The target is a HalOD1 output domain-containing protein from Salinigranum, possibly just one domain of it.

Target sequence: MNTTGTAHVRQDDTVLVTRSFTDEQPSKSILHAFAELDVDLFGTEELLADVVDPDALDELLRTADGRIRASMVLWDHPVVVTSDVVRVFDPATDGE

Starting nanobody, numbered sequentially along the chain: QVQLVETGGGLVQPGGSLKLSCAASGSGFFFYIFGWYRQAPGKQRELVATMLVDKPRNSEDSVKGRFTISRDNAKNTVYLQMNSLKPEDTAVYYCNAKDAFRGRDNYWGQGTQVTVSS

This is the structural model for those sequences.
């Protein structure tokens, strides 16, 4: 390890948010993670339900006992979520 | 269905403070995206502050540092604390809530009048 997000590119340097959670639905934790970012969701028309059924996601991850992770692109960001952690990544096309 | 009711408006002297409330009622729907707007007579409605979950953001430079948005999840209520009020803050203030999950519903209150004058 490690350097910051400079010319020394590390895979984990592209993670914008890591949020651990307990006693919270994974779908709600996704929104909490995006709240930590400087992303304007107020003007977006895309919903979580346009990408994945929130109830189905929550039930799948709840019953998987930590053995499943879900990967998606939501609000122009790659997202990985499990039953107890969500990670939001830098968009592939984000040059800023 | 969801209803938003704003309260807390009124007449206040310049330099004074008001705290607006926006209470959401209805069928157990939880809002994650809130905004306060204002509209002065003859002017376009303008966004004053937003809240994504529990993270506030100010959208107007003229209110920066003077207005603070917050929420109380137990009461399903969002607040706008307005300090150091000026006559140019005179407007009808509207609360807005959006669903980021399931529907494209966009809910507005009826507004509450804030008047700042000597």
């Amino acid at each position: 390890m490690n350097t910051t997000g400079t010319a020394h590119v590390r895979q984990d340097d592209t993670v914008l948010v890591t949020r651990s959670f307990t006693d919270e639905q994974p779908s709600k934790s996704i929104l909490h993670a995006f709240a930590e970012l400087d992303v304007d969701l107020f003007g977006t028309e895309e919903l979580l339900a346009d990408v994945v059924d929130p109830d189905a996601l929550d039930e799948l991850l709840r019953t998987a006992d930590g053995r499943i992770r879900a990967s998606m692109v939501l609000w122009d960001h790659p997202v990985v979520v499990t039953s107890d952690v969500v990670r939001v990544f830098d968009p592939a096309t984000d040059g800023e | 269905q969801v209803q938003l009711v704003e309260t807390g408006g009124g007449l206040v002297q310049p330099g004074g403070s008001l705290k607006l409330s926006c209470a959401a009622s209805g069928s157990g729907f939880f809002f994650y995206i809130f905004g306060w707007y204002r509209q002065a007579p003859g002017k376009q409605r303008e966004l004053v502050a937003t809240m994504l979950v529990d993270k506030p953001r100010n959208s107007e430079d003229s209110v920066k540092g003077r207005f603070t948005i917050s929420r109380d999840n137990a009461k399903n209520t969002v607040y706008l604390q307005m300090n150091s009020l000026k006559p140019e803050d005179t407007a009808v203030y509207y609360c807005n809530a959006k669903d980021a999950f399931r529907g494209r519903d966009n809910y507005w209150g009826q507004g509450t009048q804030v008047t700042v004058s000597s």

All structures and binding outcomes here are computational predictions, and none has been measured.

Is predicted binding lost with Ile33Val + Arg104Gly? Ile33, in CDR1, rests against the target's Leu41 and Phe42, while Arg104, in CDR3, lies on its Leu47 and forms a salt bridge with its Asp50. No, binding is about preserved, and the starting design remains the baseline. Valine still reaches Phe42 and glycine makes no lasting contact, so the salt bridge seems dispensable.

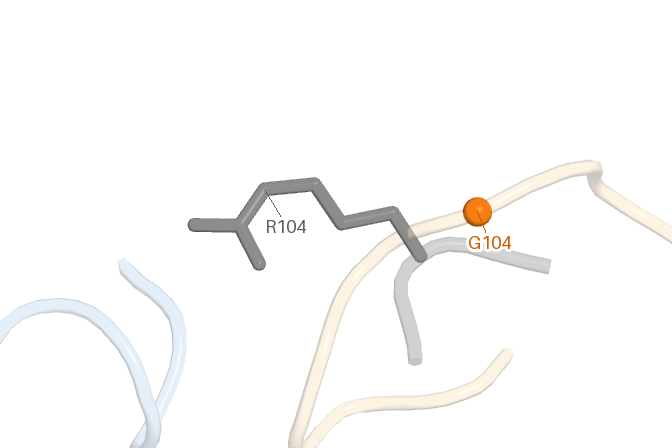
Arg104Gly, with the old binder overlaid on the new pose, shows old side chains in gray and new in orange, with no target residue (blue in later views) near enough to draw. The close-ups each come from a single predicted structure, whose polar contacts are dashed; a bond that most other predictions lack is treated as absent in the text.

Would you expect Lys55Tyr + Arg102Ser to give a stronger or weaker binder? Lys55, in CDR2, touches the target's Ala35, and Arg102, in CDR3, touches its Pro54 and pairs with its Asp55. Weaker, by prediction, so the baseline stays. The variant cannot be placed reliably, and either change could be responsible.

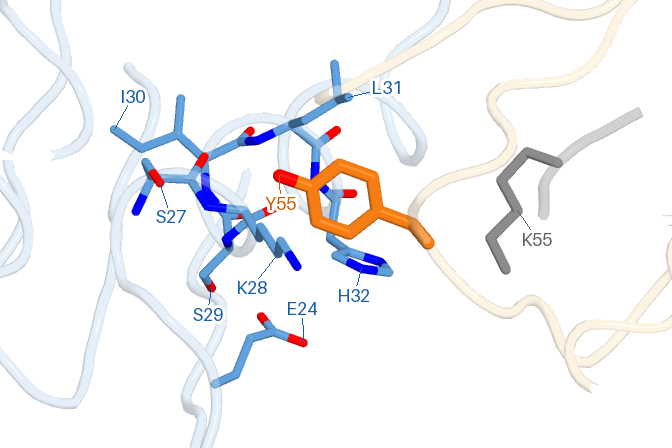
Lys55Tyr is overlaid on the earlier pose, with target residues including Ser27, Lys28, Leu31 and His32.

True or false: Ala100Ile + Phe101Leu strengthens predicted binding. In CDR3, Ala100 touches the target's Leu31 and Trp75, and Phe101 its Ser27, Lys28, Leu31 and Leu48; their backbones hydrogen-bond to those of Leu48 and Ala49, respectively. True, and this becomes the baseline. Both backbone bonds survive, Ile100 also reaches the target's Leu41, and Leu101 keeps Leu31 and Leu48. The pair probably fills this hydrophobic patch better.

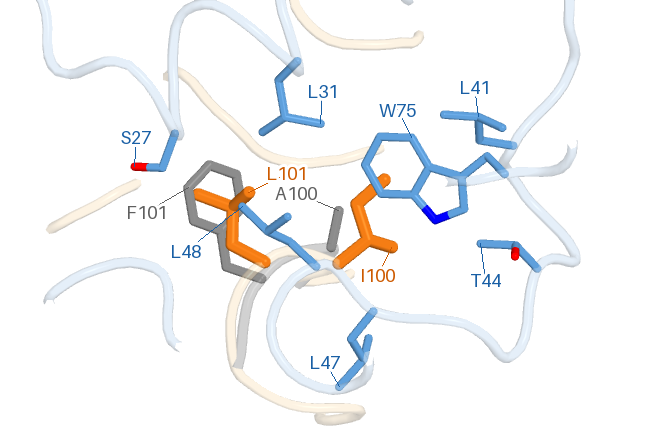
Ala100Ile + Phe101Leu is shown with the target's Leu31, Leu41, Leu48 and Trp75.

Before we order Thr50Ile + Leu52Tyr, is it expected to hurt binding? In CDR2, Thr50 meets the target's Phe42, and Leu52 its Ala35 and Leu41. Yes, predicted binding suffers, and we keep the baseline. Neither new residue holds a contact, and the nanobody's framework Leu47 loses Phe42. The larger side chains may not fit here.

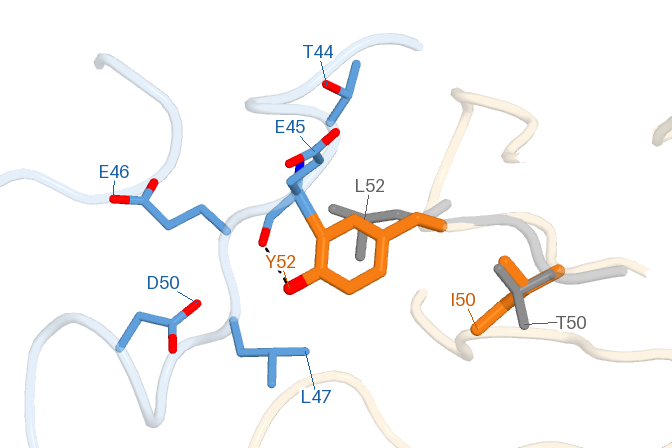
Thr50Ile + Leu52Tyr appears with the old binder overlaid on the new pose, near target residues Thr44 to Leu47 and Asp50.

Does Phe31Tyr + Thr50Val cost us predicted binding? Phe31, in CDR1, now lies against the target's Lys28, Leu31 and His32, and Thr50 against its Phe42. No, it is roughly maintained, and the baseline stands. Tyr31 has no stable contact, suggesting that this position contributes little. Valine, close to threonine in shape, keeps Phe42.

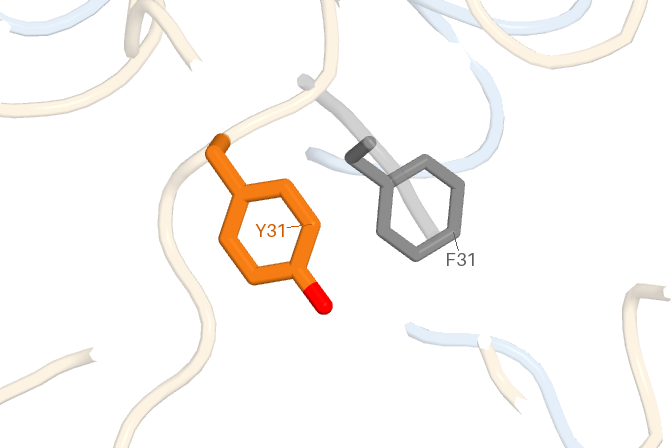
Phe31Tyr is shown with the old binder overlaid on the new pose and no target residue within drawing range.

Stronger or weaker with Gly35Leu + Asp99Val? Gly35, in CDR1, only grazes the target's Phe42, as Asp99, in CDR3, does its Leu47. The prediction is weaker, so both changes are dropped. Leu35 gains contact with Phe42, but the nanobody's framework Tyr37 loses it, and Val99 holds nothing. Leucine may displace a useful neighbor, or Asp99 may help shape its loop.

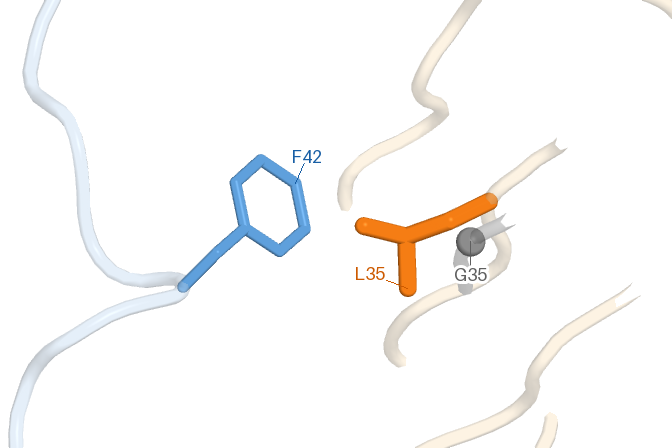
Gly35Leu is shown beside the target's Phe42.

True or false: Leu52Arg + Arg104Tyr improves modelled binding. Leu52 sits on the target's Ala35 and Leu41; Arg104 contacts its Leu47, Asp50 and Glu45 backbone. False; binding is predicted to be much weaker, and the baseline stays. No reliable pose emerges. Since position 104 tolerated glycine, a charge at the hydrophobic position 52 is the likelier cause, though tyrosine cannot be cleared.

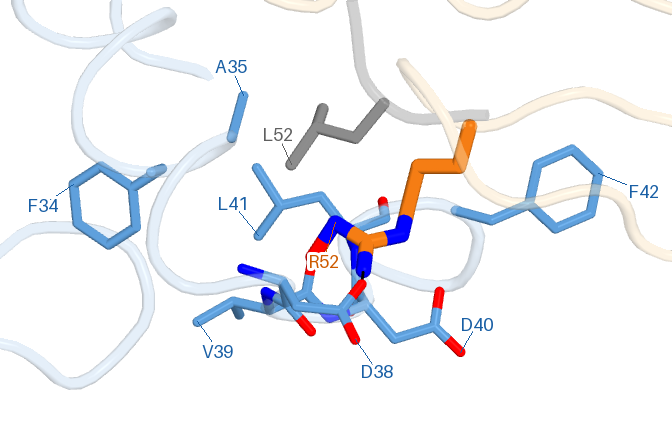
Leu52Arg is shown with target residues including Phe34, Ala35, Leu41 and Phe42.

Suppose Asn58His + Arg102Ala is on the order sheet: should it hurt binding? Asn58, in CDR2, hydrogen-bonds to the target's Asp40, and Arg102 still meets its Pro54 and Asp55. No, the pair is predicted to be essentially neutral and is not carried forward. Both new residues merely brush the target, so neither the hydrogen bond nor the salt bridge appears essential.

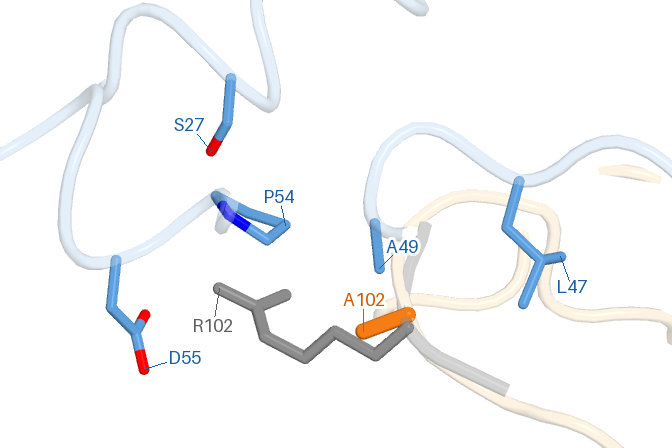
Arg102Ala is shown with the target's Leu47, Ala49, Pro54 and Asp55.

Is computed binding lost with Ile100Ser? Ile100 nestles against the target's Leu31, Leu41 and Trp75 and shares a backbone hydrogen bond with its Leu48. Yes, it declines, and isoleucine stays. Serine only skims the patch and loses the backbone bond. This lone change suggests that hydrophobic bulk here anchors CDR3.

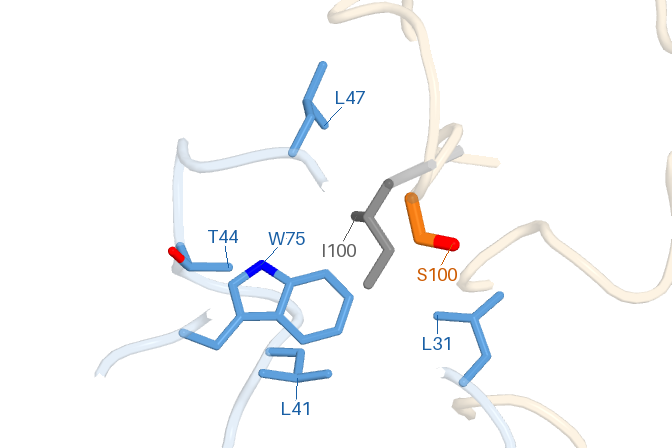
Ile100Ser is shown with the target's Leu31, Leu41, Thr44, Leu47 and Trp75.

Would you call Arg57Lys a stronger or weaker binder? Arg57, in CDR2, hydrogen-bonds to the target's backbone at Ala35, Leu37 and Val39. Stronger, in the prediction, giving a new baseline. Lysine keeps those bonds and adds packing against Ala35, Val39 and Asp40, while the nanobody's Tyr32 settles onto the target's Lys28 and Leu31. Lysine's compact charged tip may fit better among the backbone carbonyls.

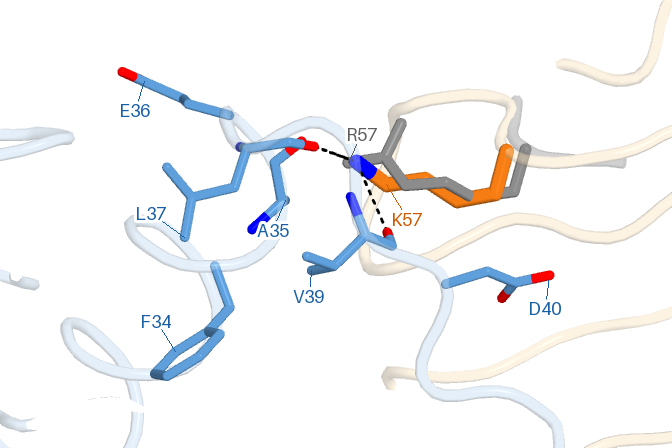
Arg57Lys is shown with target residues including Ala35, Leu37, Val39 and Asp40.

True or false: Arg102Tyr + Gly103Arg strengthens predicted binding. Arg102 touches the target's Pro54 and pairs with its Asp55, while Gly103 just brushes its Leu47. True, and both changes enter the baseline. Tyr102 lies against Pro54 and Asp55 and hydrogen-bonds to the latter, whereas Arg103 remains marginal. A ring offering both packing and a hydroxyl plausibly explains the gain, although this round cannot separate the two changes.

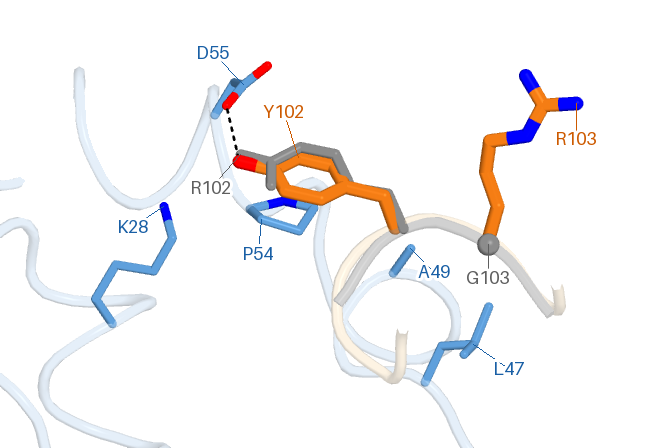
Arg102Tyr + Gly103Arg is shown with the target's Lys28, Leu47, Pro54 and Asp55.

Before we order Ile33Leu + Arg104Gly, is it likely to harm binding? Ile33 touches the target's Phe42, and Arg104 its Glu45, Leu47 and Asp50. No, it is predicted to help, and the baseline takes both changes. Leu33 keeps Phe42, while Gly104 hardly reaches Leu47. The contacts do not explain the gain. Arg104Gly was neutral alongside Ile33Val, but in a different background, so leucine cannot simply take the credit.

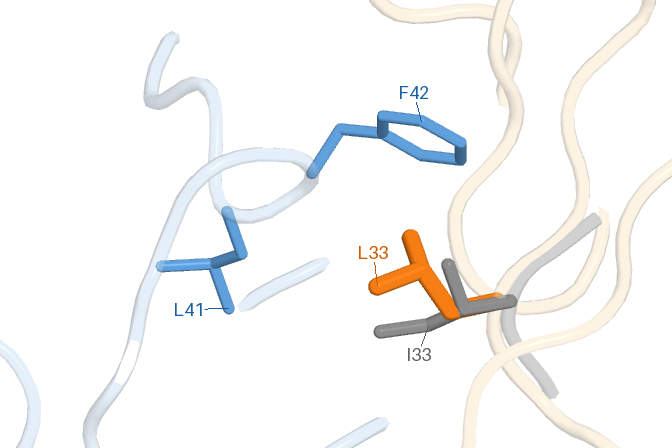
Ile33Leu is shown beside the target's Leu41 and Phe42.

Do we lose predicted binding with Asp99Val + Ile100Lys? Asp99 grazes the target's Leu47, and Ile100 fills the patch formed by its Leu31, Leu41 and Trp75. Yes, it falls, and the baseline holds. Val99 stays peripheral; Lys100 gains hydrogen bonds to the target's Thr44 and Glu46 but loses Leu41. Those bonds may not repay placing a charge among hydrophobic residues, though Asp99Val has now featured in two setbacks.

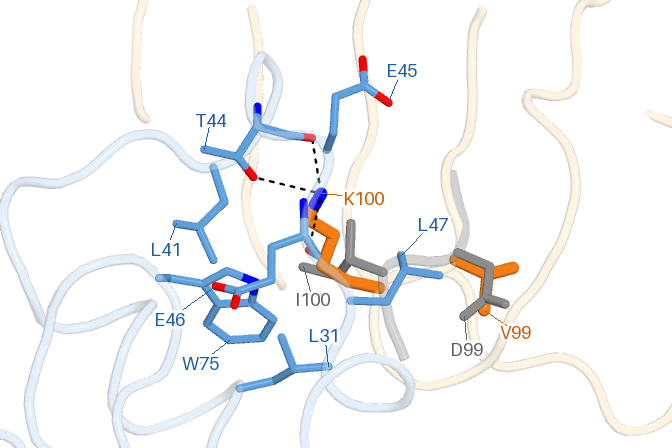
Asp99Val + Ile100Lys is shown with target residues including Leu31, Leu41, Thr44, Glu46 and Trp75.

Would Phe34Met + Leu101Tyr make a stronger or weaker binder? Phe34, in CDR1, scarcely touches the target's Phe42; Leu101 meets its Lys28, Leu31, Leu48 and Ala49 backbone. Much weaker, by prediction, so neither change is kept. Met34 holds no contact. Tyr101 reaches more of the target, including Pro54 and Trp75, but the nanobody's Tyr32 loses its hold on Lys28 and Leu31. The larger ring may shift the binder, or methionine may disturb its fold.

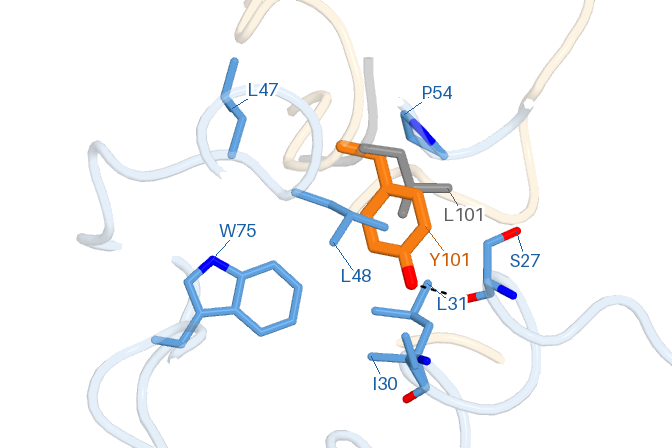
Leu101Tyr is shown with target residues including Ser27, Leu31, Leu48, Pro54 and Trp75.

True or false: Tyr32Asp + Asp99Gln improves computed binding. Tyr32, in CDR1, covers the target's Lys28 and Leu31, and Asp99 skims its Leu47. False; it weakens, and the baseline stays. Gln99 remains marginal, and Asp32 touches only Leu31, forming no salt bridge with Lys28. Losing the ring may be the cost, but position 99 changed too.

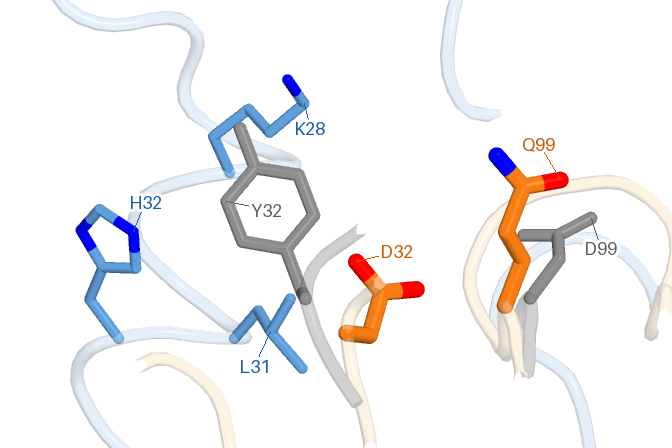
Tyr32Asp + Asp99Gln is shown with the target's Lys28, Leu31 and His32.

Say we order Tyr32Val alone, replacing that same ring on the target's Lys28 and Leu31: do you expect it to hurt? Yes, predicted binding suffers, so tyrosine stays. Valine, like aspartate, keeps Leu31 but misses Lys28. Hydrophobicity alone seems insufficient without the reach to cover both.

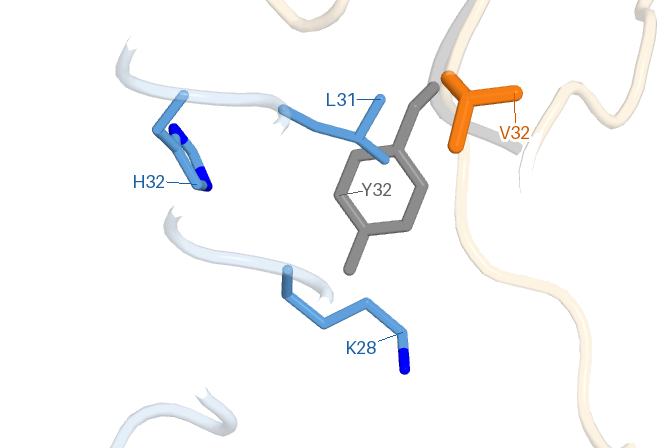
Tyr32Val is shown with the target's Lys28, Leu31 and His32.

Is modelled binding lost with Lys55Met + Tyr102Lys? Lys55 touches the target's Ala35 and now forms a salt bridge with its Glu36; Tyr102 rests on its Pro54 and hydrogen-bonds to its Lys28 and Asp55. Yes, it drops sharply, and the baseline stands. Met55 keeps only Ala35, while Lys102 keeps Pro54 and pairs with Asp55 but loses Lys28. The missing Glu36 bridge, the missing ring or both could be responsible.

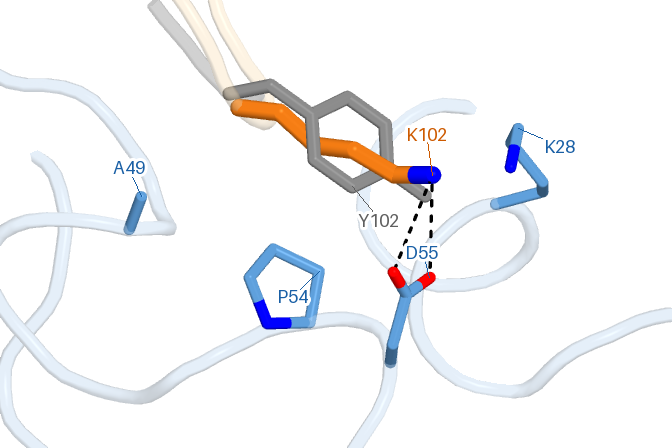
Tyr102Lys is shown with the target's Lys28, Ala49, Pro54 and Asp55.

The best design therefore carries Ile33Leu + Arg57Lys + Ala100Ile + Phe101Leu + Arg102Tyr + Gly103Arg + Arg104Gly. It has a confidently modelled interface and is predicted to bind far better than the starting nanobody.

Final sequence: QVQLVETGGGLVQPGGSLKLSCAASGSGFFFYLFGWYRQAPGKQRELVATMLVDKPKNSEDSVKGRFTISRDNAKNTVYLQMNSLKPEDTAVYYCNAKDILYRGDNYWGQGTQVTVSS

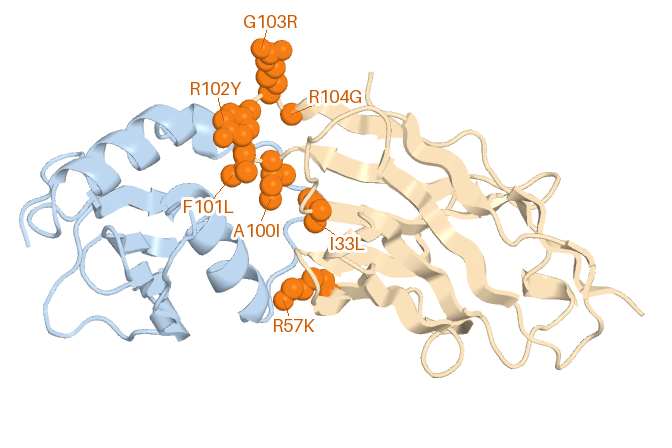
The final complex shows the target in pale blue, the binder in pale orange and the changed side chains as orange spheres.

What does this target want from a binder? The predictions favor well-fitted hydrophobic side chains at the center. In CDR3, Ile100 and Leu101 cover the target's Leu31, Leu41, Leu48 and Trp75 while bonding to its backbone. The nanobody's Leu33, Tyr37, Leu47 and small Thr50 surround the target's Phe42, and its Leu52 and Val53 meet the helix bearing Ala35.

Around that center, the predictions favor a long aromatic residue at binder position 32, spanning the target's Lys28 and Leu31, and lysine at 57, facing its backbone carbonyls. With less certainty, they favor tyrosine at 102, by the target's Pro54 and Asp55, and lysine at 55, by its Glu36. The salt bridge from position 104 appears expendable.

They argue against serine at binder position 100 and short side chains at 32. Paired changes also suggest avoiding a charge at 52 or 100, extra bulk at 35, 50 or 52, tyrosine at 101, and replacement of Asp99. Added contacts are no guarantee of better predicted binding, especially when established ones are lost in exchange.